User: This site on an Ssb-like OB-fold protein, a single-stranded DNA binding protein, mixes exposed aromatic rings, positively charged loops and polar strand residues. How can a nanobody cover the rings while satisfying the charges and hydrogen-bonding groups around them?

The target is: MKIAELKPGMRRVDVKGKIVDVESPREVQTKFGPGQVASATLQDESGSVKVTLWNENISKVAVNDTVEIQNGYVDSFRGELQLNVGRYGKLAKVE

The starting nanobody is: EVQLVESGGGVVQPGGSLRLSCAASGFTFSDHTMYWYRQAAGIERELIASITHDGKAYYVDSVKGRFTISRDNSENTMYLQMNSLRAEDTGLYYCARAAPPYETDDDDDFYWGQGTLVTVSS

In silico complex, binder last:
Amino acid sequence: MKIAELKPGMRRVDVKGKIVDVESPREVQTKFGPGQVASATLQDESGSVKVTLWNENISKVAVNDTVEIQNGYVDSFRGELQLNVGRYGKLAKVE
Amino acid sequence: EVQLVESGGGVVQPGGSLRLSCAASGFTFSDHTMYWYRQAAGIERELIASITHDGKAYYVDSVKGRFTISRDNSENTMYLQMNSLRAEDTGLYYCARAAPPYETDDDDDFYWGQGTLVTVSS
């Protein structure tokens, strides 16, 4: 589906786009111990969205990569829309 | 701990109305977008409406014009006013909040209430 179609509360979304920015990872404490999180911007022809990347998913992407997110979910927090891969979603680089 | 408790479900005739409530605790309610989902028998939960932290509402087409979502941030409560009810609206209605990754032990990325049953029958 296209990024402009994303709405808060959508689950099991599949999105494909280009990574146009990746912020530096930071370490955070989670209830499962230390983790790493980074924010990226995913863009397609319809728009862009922030994507939260956790742990091994951070190293799977670089600026200008085309990626696909499967089984993601969409939320908004204080009015900012976010696409989350989630612990059980998949992120894969498209060749 | 995050808790969501729905109430207000019941049995109504087609064309009737119900108002559902969702009482929230264990988090800063006023920061979060809140959701209503419903589940008919044999079907996965479906999103029906959402409301942002500052009151902007979104509806799926099947309920638009008939249902109104609202929130009272001072009471940590979300509501769903359901008018012009139809048999197809029968189901278990859940309020929900998205969970950040790695915040729950479950397979689900949302916190859910227990649900409140709405039955529309003649």

Advisor: Comparing each mutant with the incumbent, the best design so far, gives a way to ask. All structures and outcomes here are computed, from predicted complexes evaluated at their interface, rather than measured. Residues are numbered sequentially along each chain, not by an antibody scheme.

User: What do Y102I and D109V do together in the binder's CDR3?

Advisor: The mutant scores about level with the starting design, which remains the incumbent. Y102 lies against target F32, W54 and R87, while isoleucine meets target T30 and W54. Valine keeps position 109 on target Y73. Elsewhere, binder D105 gains a backbone hydrogen bond to target R87, but D108 loses its salt bridge to target R11 and F110 leaves target Y73. These changes may offset one another.

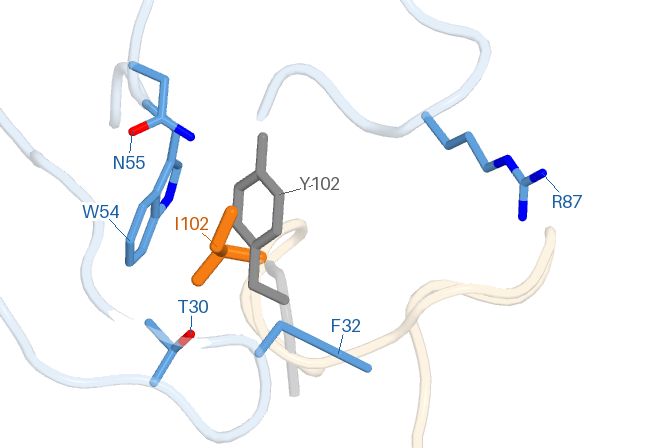
Y102I, with the old side chain gray, the new one orange, and target T30, F32, W54, N55 and R87 blue. In every panel, a dashed line is a polar contact in that particular model; only those that persist from model to model count as bonds in the text.

User: And Y102N alone?

Advisor: It also scores about the same and is not kept. Asparagine, like isoleucine, rests on target T30 and W54 and gives up F32 and R87, while binder W112 loses contact with target R11. The aromatic ring at 102 appears dispensable.

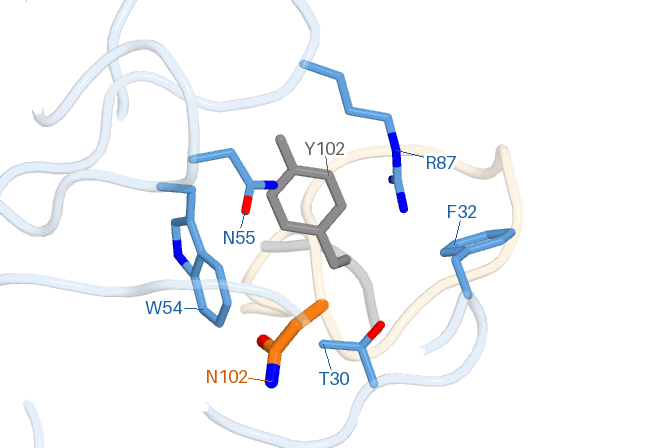
Y102N beside target T30, F32, W54, N55 and R87.

User: What about E103S next door?

Advisor: The score hardly moves, so the incumbent stays. Glutamate only grazes target K31, and serine only grazes F32. Binder T33 and D106 gain backbone hydrogen bonds to target S76 and R87, respectively, without evident benefit.

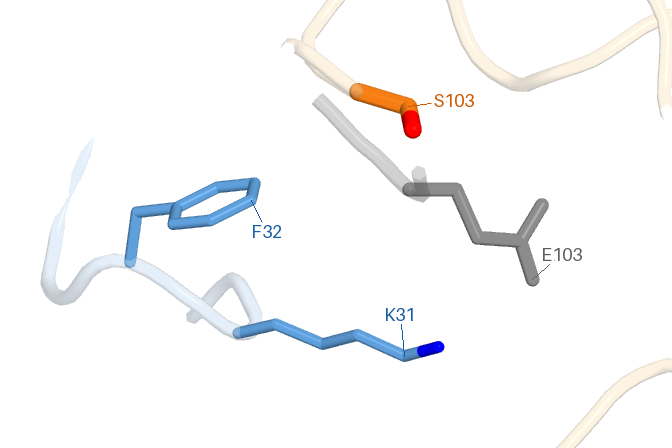
E103S near target K31 and F32.

User: How does D31E fare in CDR1?

Advisor: It roughly ties the incumbent. Either acid sits against target F77 and R78, forming both a salt bridge and a backbone-to-backbone hydrogen bond with R78. The site seems to accommodate the extra methylene.

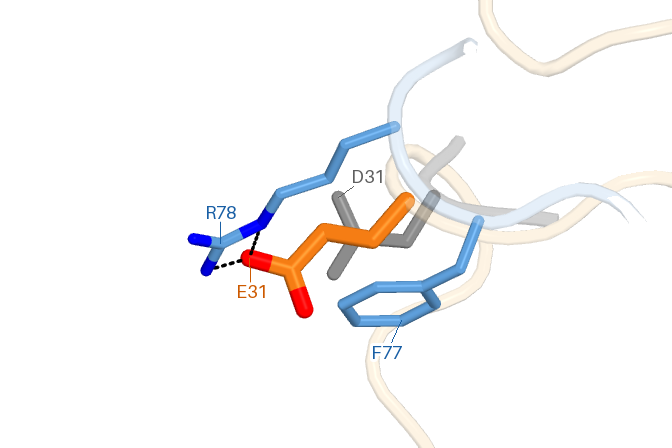
D31E with target F77 and R78.

User: Suppose D31I is combined with H53L in CDR2?

Advisor: The pair scores on a par with the incumbent. Isoleucine loses the salt bridge to target R78 but keeps the packing and backbone bond. Leucine still lies along R78, without histidine's hydrogen bond to the target G79 backbone. New CDR3 contacts with target G86 and R87 may compensate, or the lost polar interactions may be worth little.

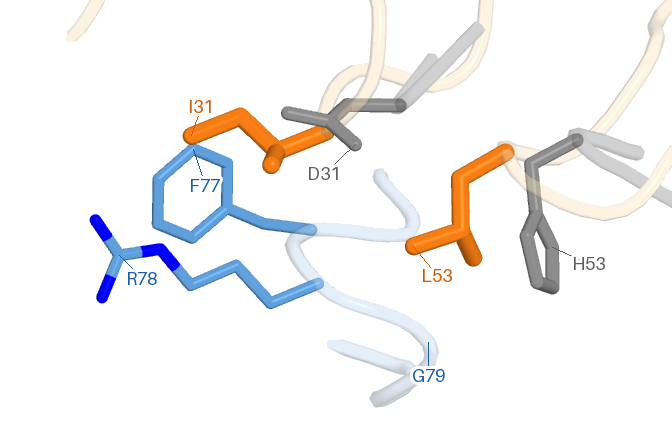
D31I and H53L with target F77, R78 and G79.

User: What happens with E103Y?

Advisor: There is no clear change in score. Tyrosine reaches target R87, where glutamate had only brushed K31. Meanwhile binder Y102 leaves that arginine and D105 loses its salt bridge to target K31, so this looks like an exchange of contacts.

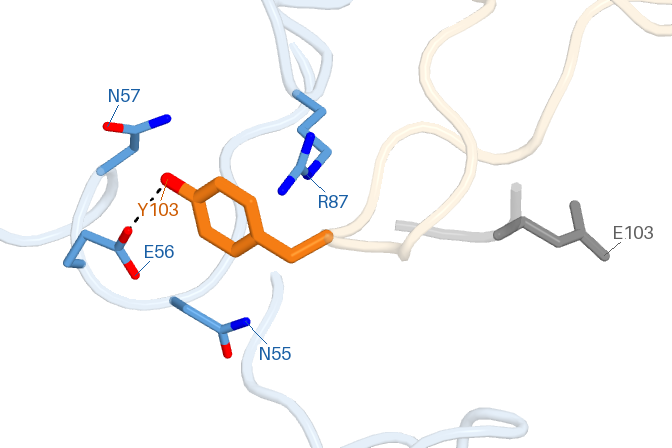
E103Y, with the old binder laid onto the new pose, near target N55, E56, N57 and R87.

User: And D31I by itself?

Advisor: This mutant scores alongside the starting design, still the incumbent. Isoleucine keeps target F77 but loses every contact with R78. Elsewhere, hydrogen bonds to target S76 and Y88 appear, while one to G79 and a salt bridge to R11 disappear. Both isoleucine mutants suggest that the charge at binder position 31 is optional.

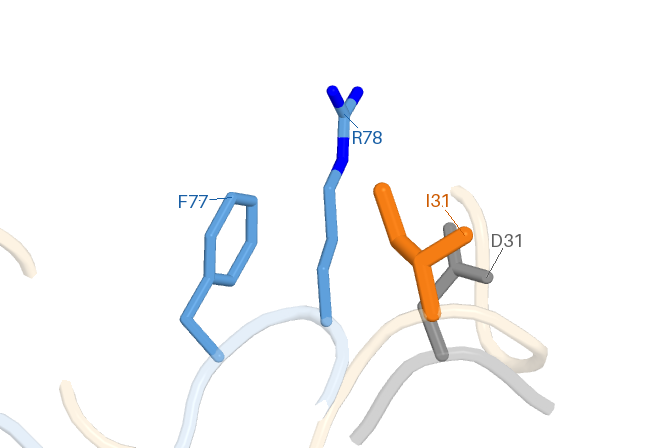
D31I beside target F77 and R78.

User: What does D108S do in CDR3?

Advisor: It leaves the score essentially unchanged. Aspartate forms a salt bridge with target R11, whereas serine has no lasting contact. Ion pairs on a surface compete with water, which may explain why this one counts for little.

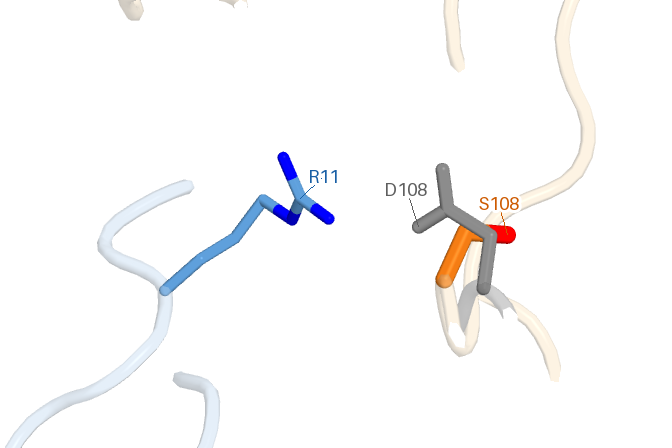
D108S with target R11.

User: How about Y35S in CDR1?

Advisor: Y35S scores above the incumbent and replaces it. Tyrosine lies against target P8 and G9 and hydrogen-bonds to D75, while serine merely skims P8 and G9. However, binder T33 gains contact with target P8 and a backbone-to-backbone hydrogen bond with S76, and binder L47 reaches target M10. Removing bulk may let the neighbouring residues settle more closely.

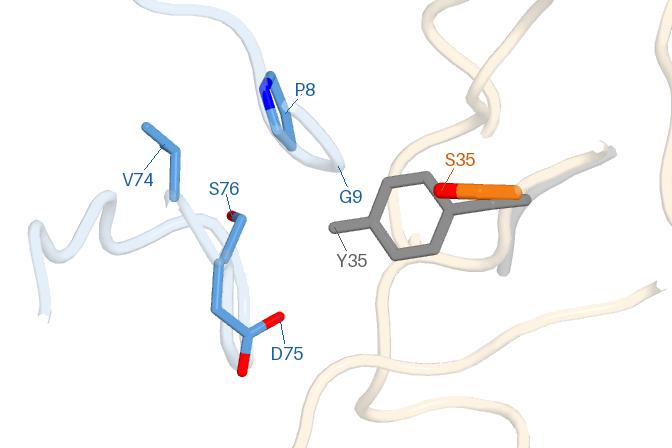
Y35S among target P8, G9, V74, D75 and S76.

User: On that background, what do A99R and D107G do?

Advisor: Together they score about even with the incumbent, and neither is carried forward. Position 99 keeps its backbone hydrogen bond to target Y73, and 107 keeps its own to target Y88, though glycine no longer packs against that ring. Main-chain bonds can survive very different side chains. Binder R45 gains a backbone bond to target R11, while binder P101 and Y102 lose some packing.

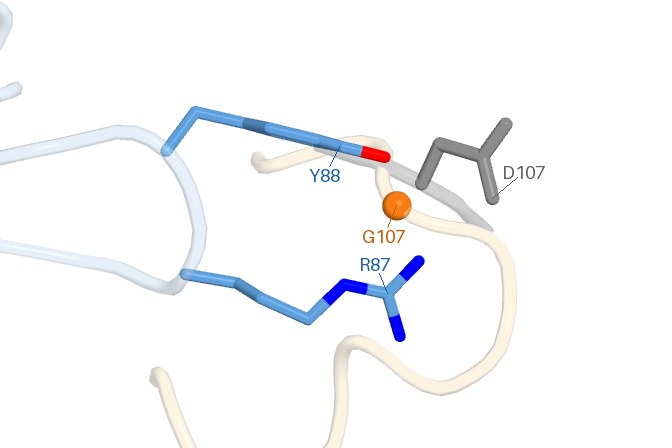
D107G beside target R87 and Y88.

User: What is the effect of T33G in CDR1?

Advisor: It lifts the score above the incumbent's and is carried forward with Y35S. Threonine touches target P8 and bonds to the S76 backbone through both its side chain and main chain. Glycine keeps only the main-chain bond, while binder S50 now meets target P8 and F110 meets target G9. A close backbone approach plausibly matters more here than threonine's own contacts.

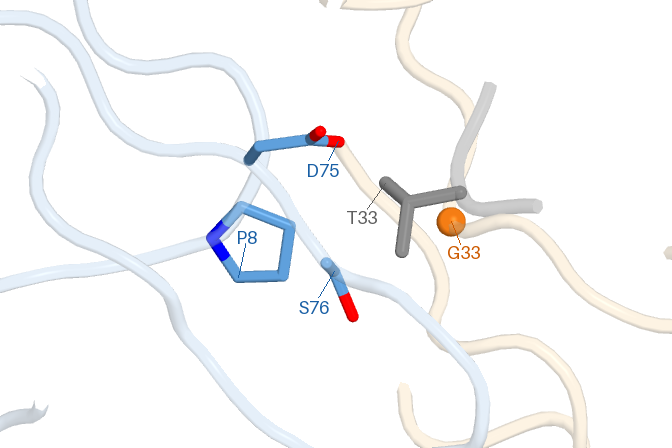
T33G with target P8, D75 and S76.

User: What about S35Y together with H53Q?

Advisor: This mutant scores above the incumbent, and both mutations are kept. Where serine only brushes target G9, the restored tyrosine covers P8 and G9 and hydrogen-bonds to D75 and the S76 backbone. Glutamine at 53 reproduces histidine's contacts with target R78 and G79. Contacts from binder Y58 to target M10 and from P101 to target N84 are lost.

Since removing this tyrosine helps when binder position 33 is threonine, the ring may fit better beside glycine. That is an inference, because no mutant separates S35Y from H53Q.

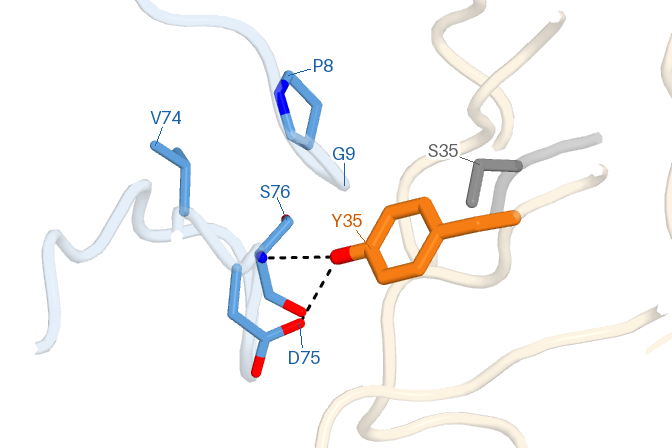
S35Y among target P8, G9, V74, D75 and S76.

User: How do G33N and S50M fare?

Advisor: They score far below the incumbent and are dropped. In the incumbent, G33 bonds to the target S76 backbone, and S50 in CDR2 touches target P8 and hydrogen-bonds to its backbone. The mutant cannot be placed reliably on the target, so its contacts are unknown. Crowding by the larger side chains is plausible, but either mutation or both could be responsible.

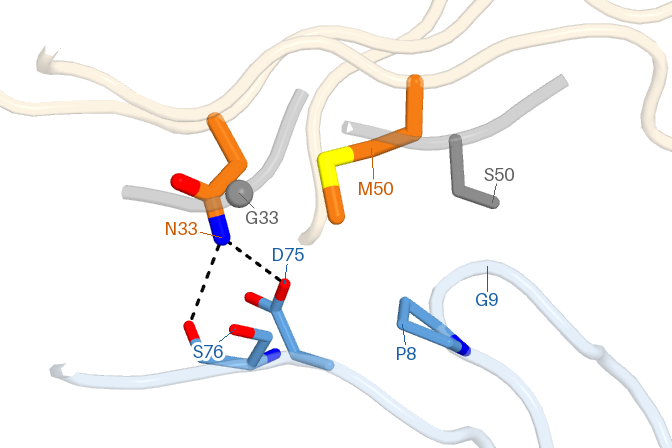
G33N and S50M with target P8, G9, D75 and S76.

User: What follows from D109G in CDR3?

Advisor: The score holds about steady, and the incumbent stays. Aspartate contacts target Y73, G86 and R87 and hydrogen-bonds to the R87 backbone, while glycine scarcely reaches Y73. Binder D106 also loses its bond to target R87, and P101 gains target N84. The contacts do not explain why the losses cost so little.

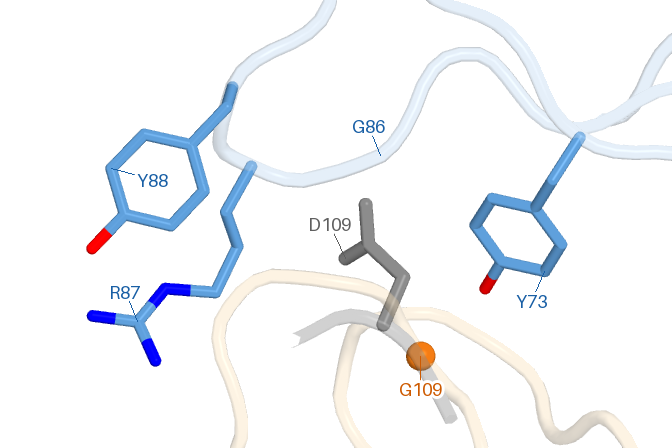
D109G near target Y73, G86, R87 and Y88.

User: And F110Y?

Advisor: That mutant scores below the incumbent. Phenylalanine sits among target G9, R11 and Y73. Tyrosine keeps the latter two but exchanges the packing on G9 for a hydrogen bond to its backbone. The hydroxyl may cost more in lost hydration or fit than the new bond repays.

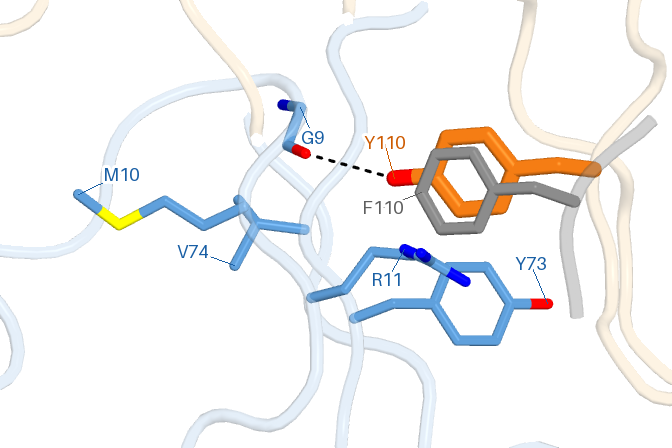
F110Y among target G9, M10, R11, Y73 and V74.

User: How does T104I compare?

Advisor: It scores much like the incumbent. Both residues hydrogen-bond to target R87 through their main chain, so replacing a hydroxyl with hydrocarbon seems to matter little at this CDR3 position.

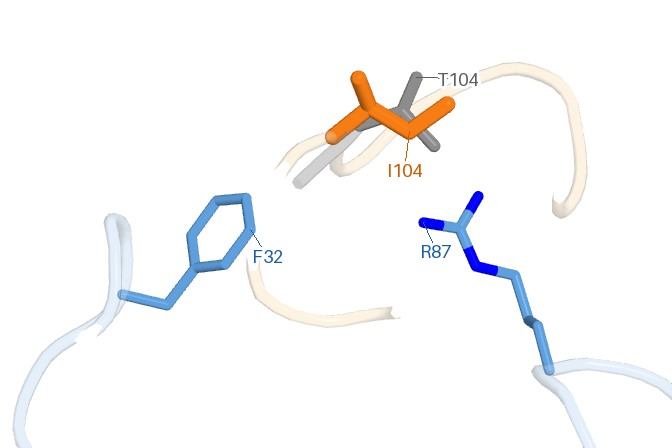
T104I with target F32 and R87.

User: What about P101N?

Advisor: The result is another near tie. Proline rests on target W54, while asparagine makes only glancing contact with F32 and R87. Binder R45 gains a backbone hydrogen bond to target R11. Proline often packs well against tryptophan, but this pairing does not appear essential.

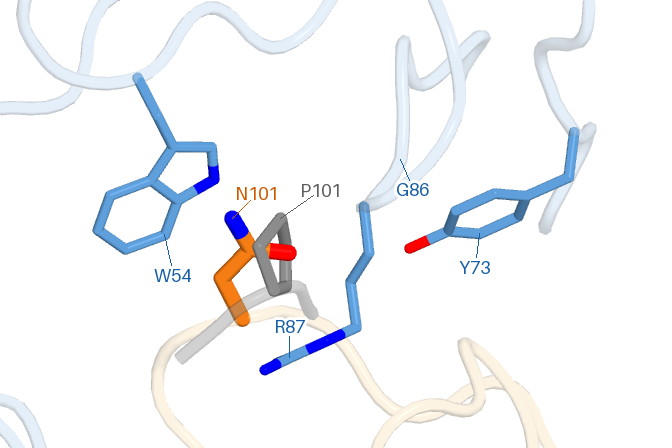
P101N near target W54, Y73, G86 and R87.

User: What does A98Y do near the base of CDR3?

Advisor: It puts the score far below the incumbent's. Alanine fits against target Y73 and D75. Tyrosine touches both and adds N84, while binder Y58 gains contact with target P8 and Y102 bonds to target N55. These added contacts do not explain the drop. A ring in place of a methyl group may strain the fit or shield target D75 from water.

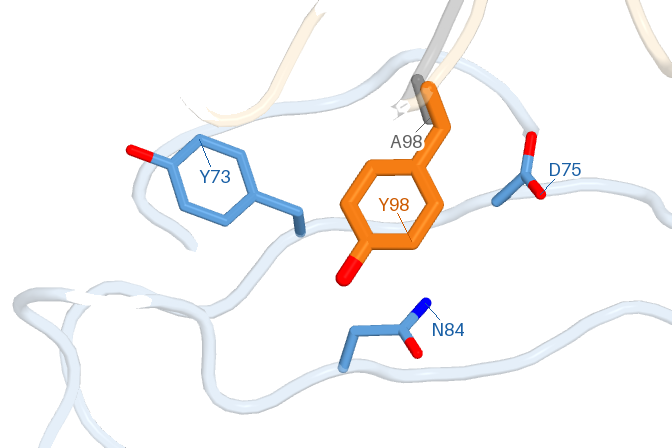
A98Y with target Y73, D75 and N84.

User: And T52V in CDR2?

Advisor: It scores neither clearly above nor below the incumbent and is not kept. Threonine hardly reaches target S76, whereas valine lies against both P8 and S76. Binder Q53 shifts its hydrogen bonding from target G79 to S76, and Y58 meets target P8. The rearrangement brings no evident gain.

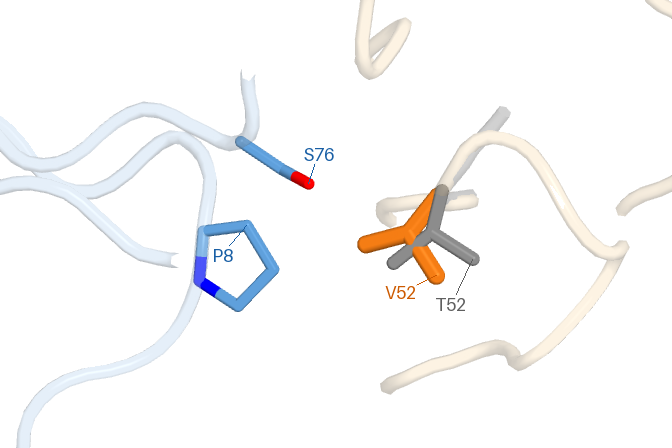
T52V beside target P8 and S76.

User: Which design is best overall?

Advisor: It is the one carrying T33G and H53Q, with position 35 back at its original tyrosine. It scores far above the start, and its interface is predicted with confidence, although real binding is unknown.

Its sequence is: EVQLVESGGGVVQPGGSLRLSCAASGFTFSDHGMYWYRQAAGIERELIASITQDGKAYYVDSVKGRFTISRDNSENTMYLQMNSLRAEDTGLYYCARAAPPYETDDDDDFYWGQGTLVTVSS

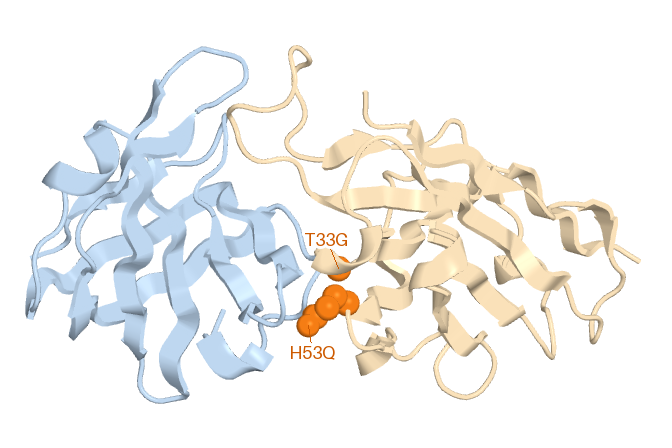
The whole final complex, with the target pale blue, the binder pale orange and side chains that differ from the start as orange spheres.

User: What does this target want from a binder?

Advisor: The predictions favor a close fit against the target's P8 to R11 loop and Y73 to F77 strand. On the binder, that means glycine at 33 for the backbone bond to target S76, a small residue at 98 against target Y73 and D75, and phenylalanine at 110 among target G9, R11 and Y73. Tyrosine at 35 is favored in combination with G33 and Q53, whereas serine does better there beside T33.

Around this centre, the best model places binder S50 on target P8, Q53 on target R78 and G79, and framework residues Y37, E44, L47 and W112 along target G9 to R12. The framework residues' preferences are untested. Binder position 31 and the positions tried from 101 to 109 tolerate varied chemistry, and the salt bridges from D31 and D108 each appear optional.

The predictions argue against a large ring at 98, an added hydroxyl at 110, and enlarging 33 and 50 together. At this site, they favor side chains that fit the centre over those that simply add contacts.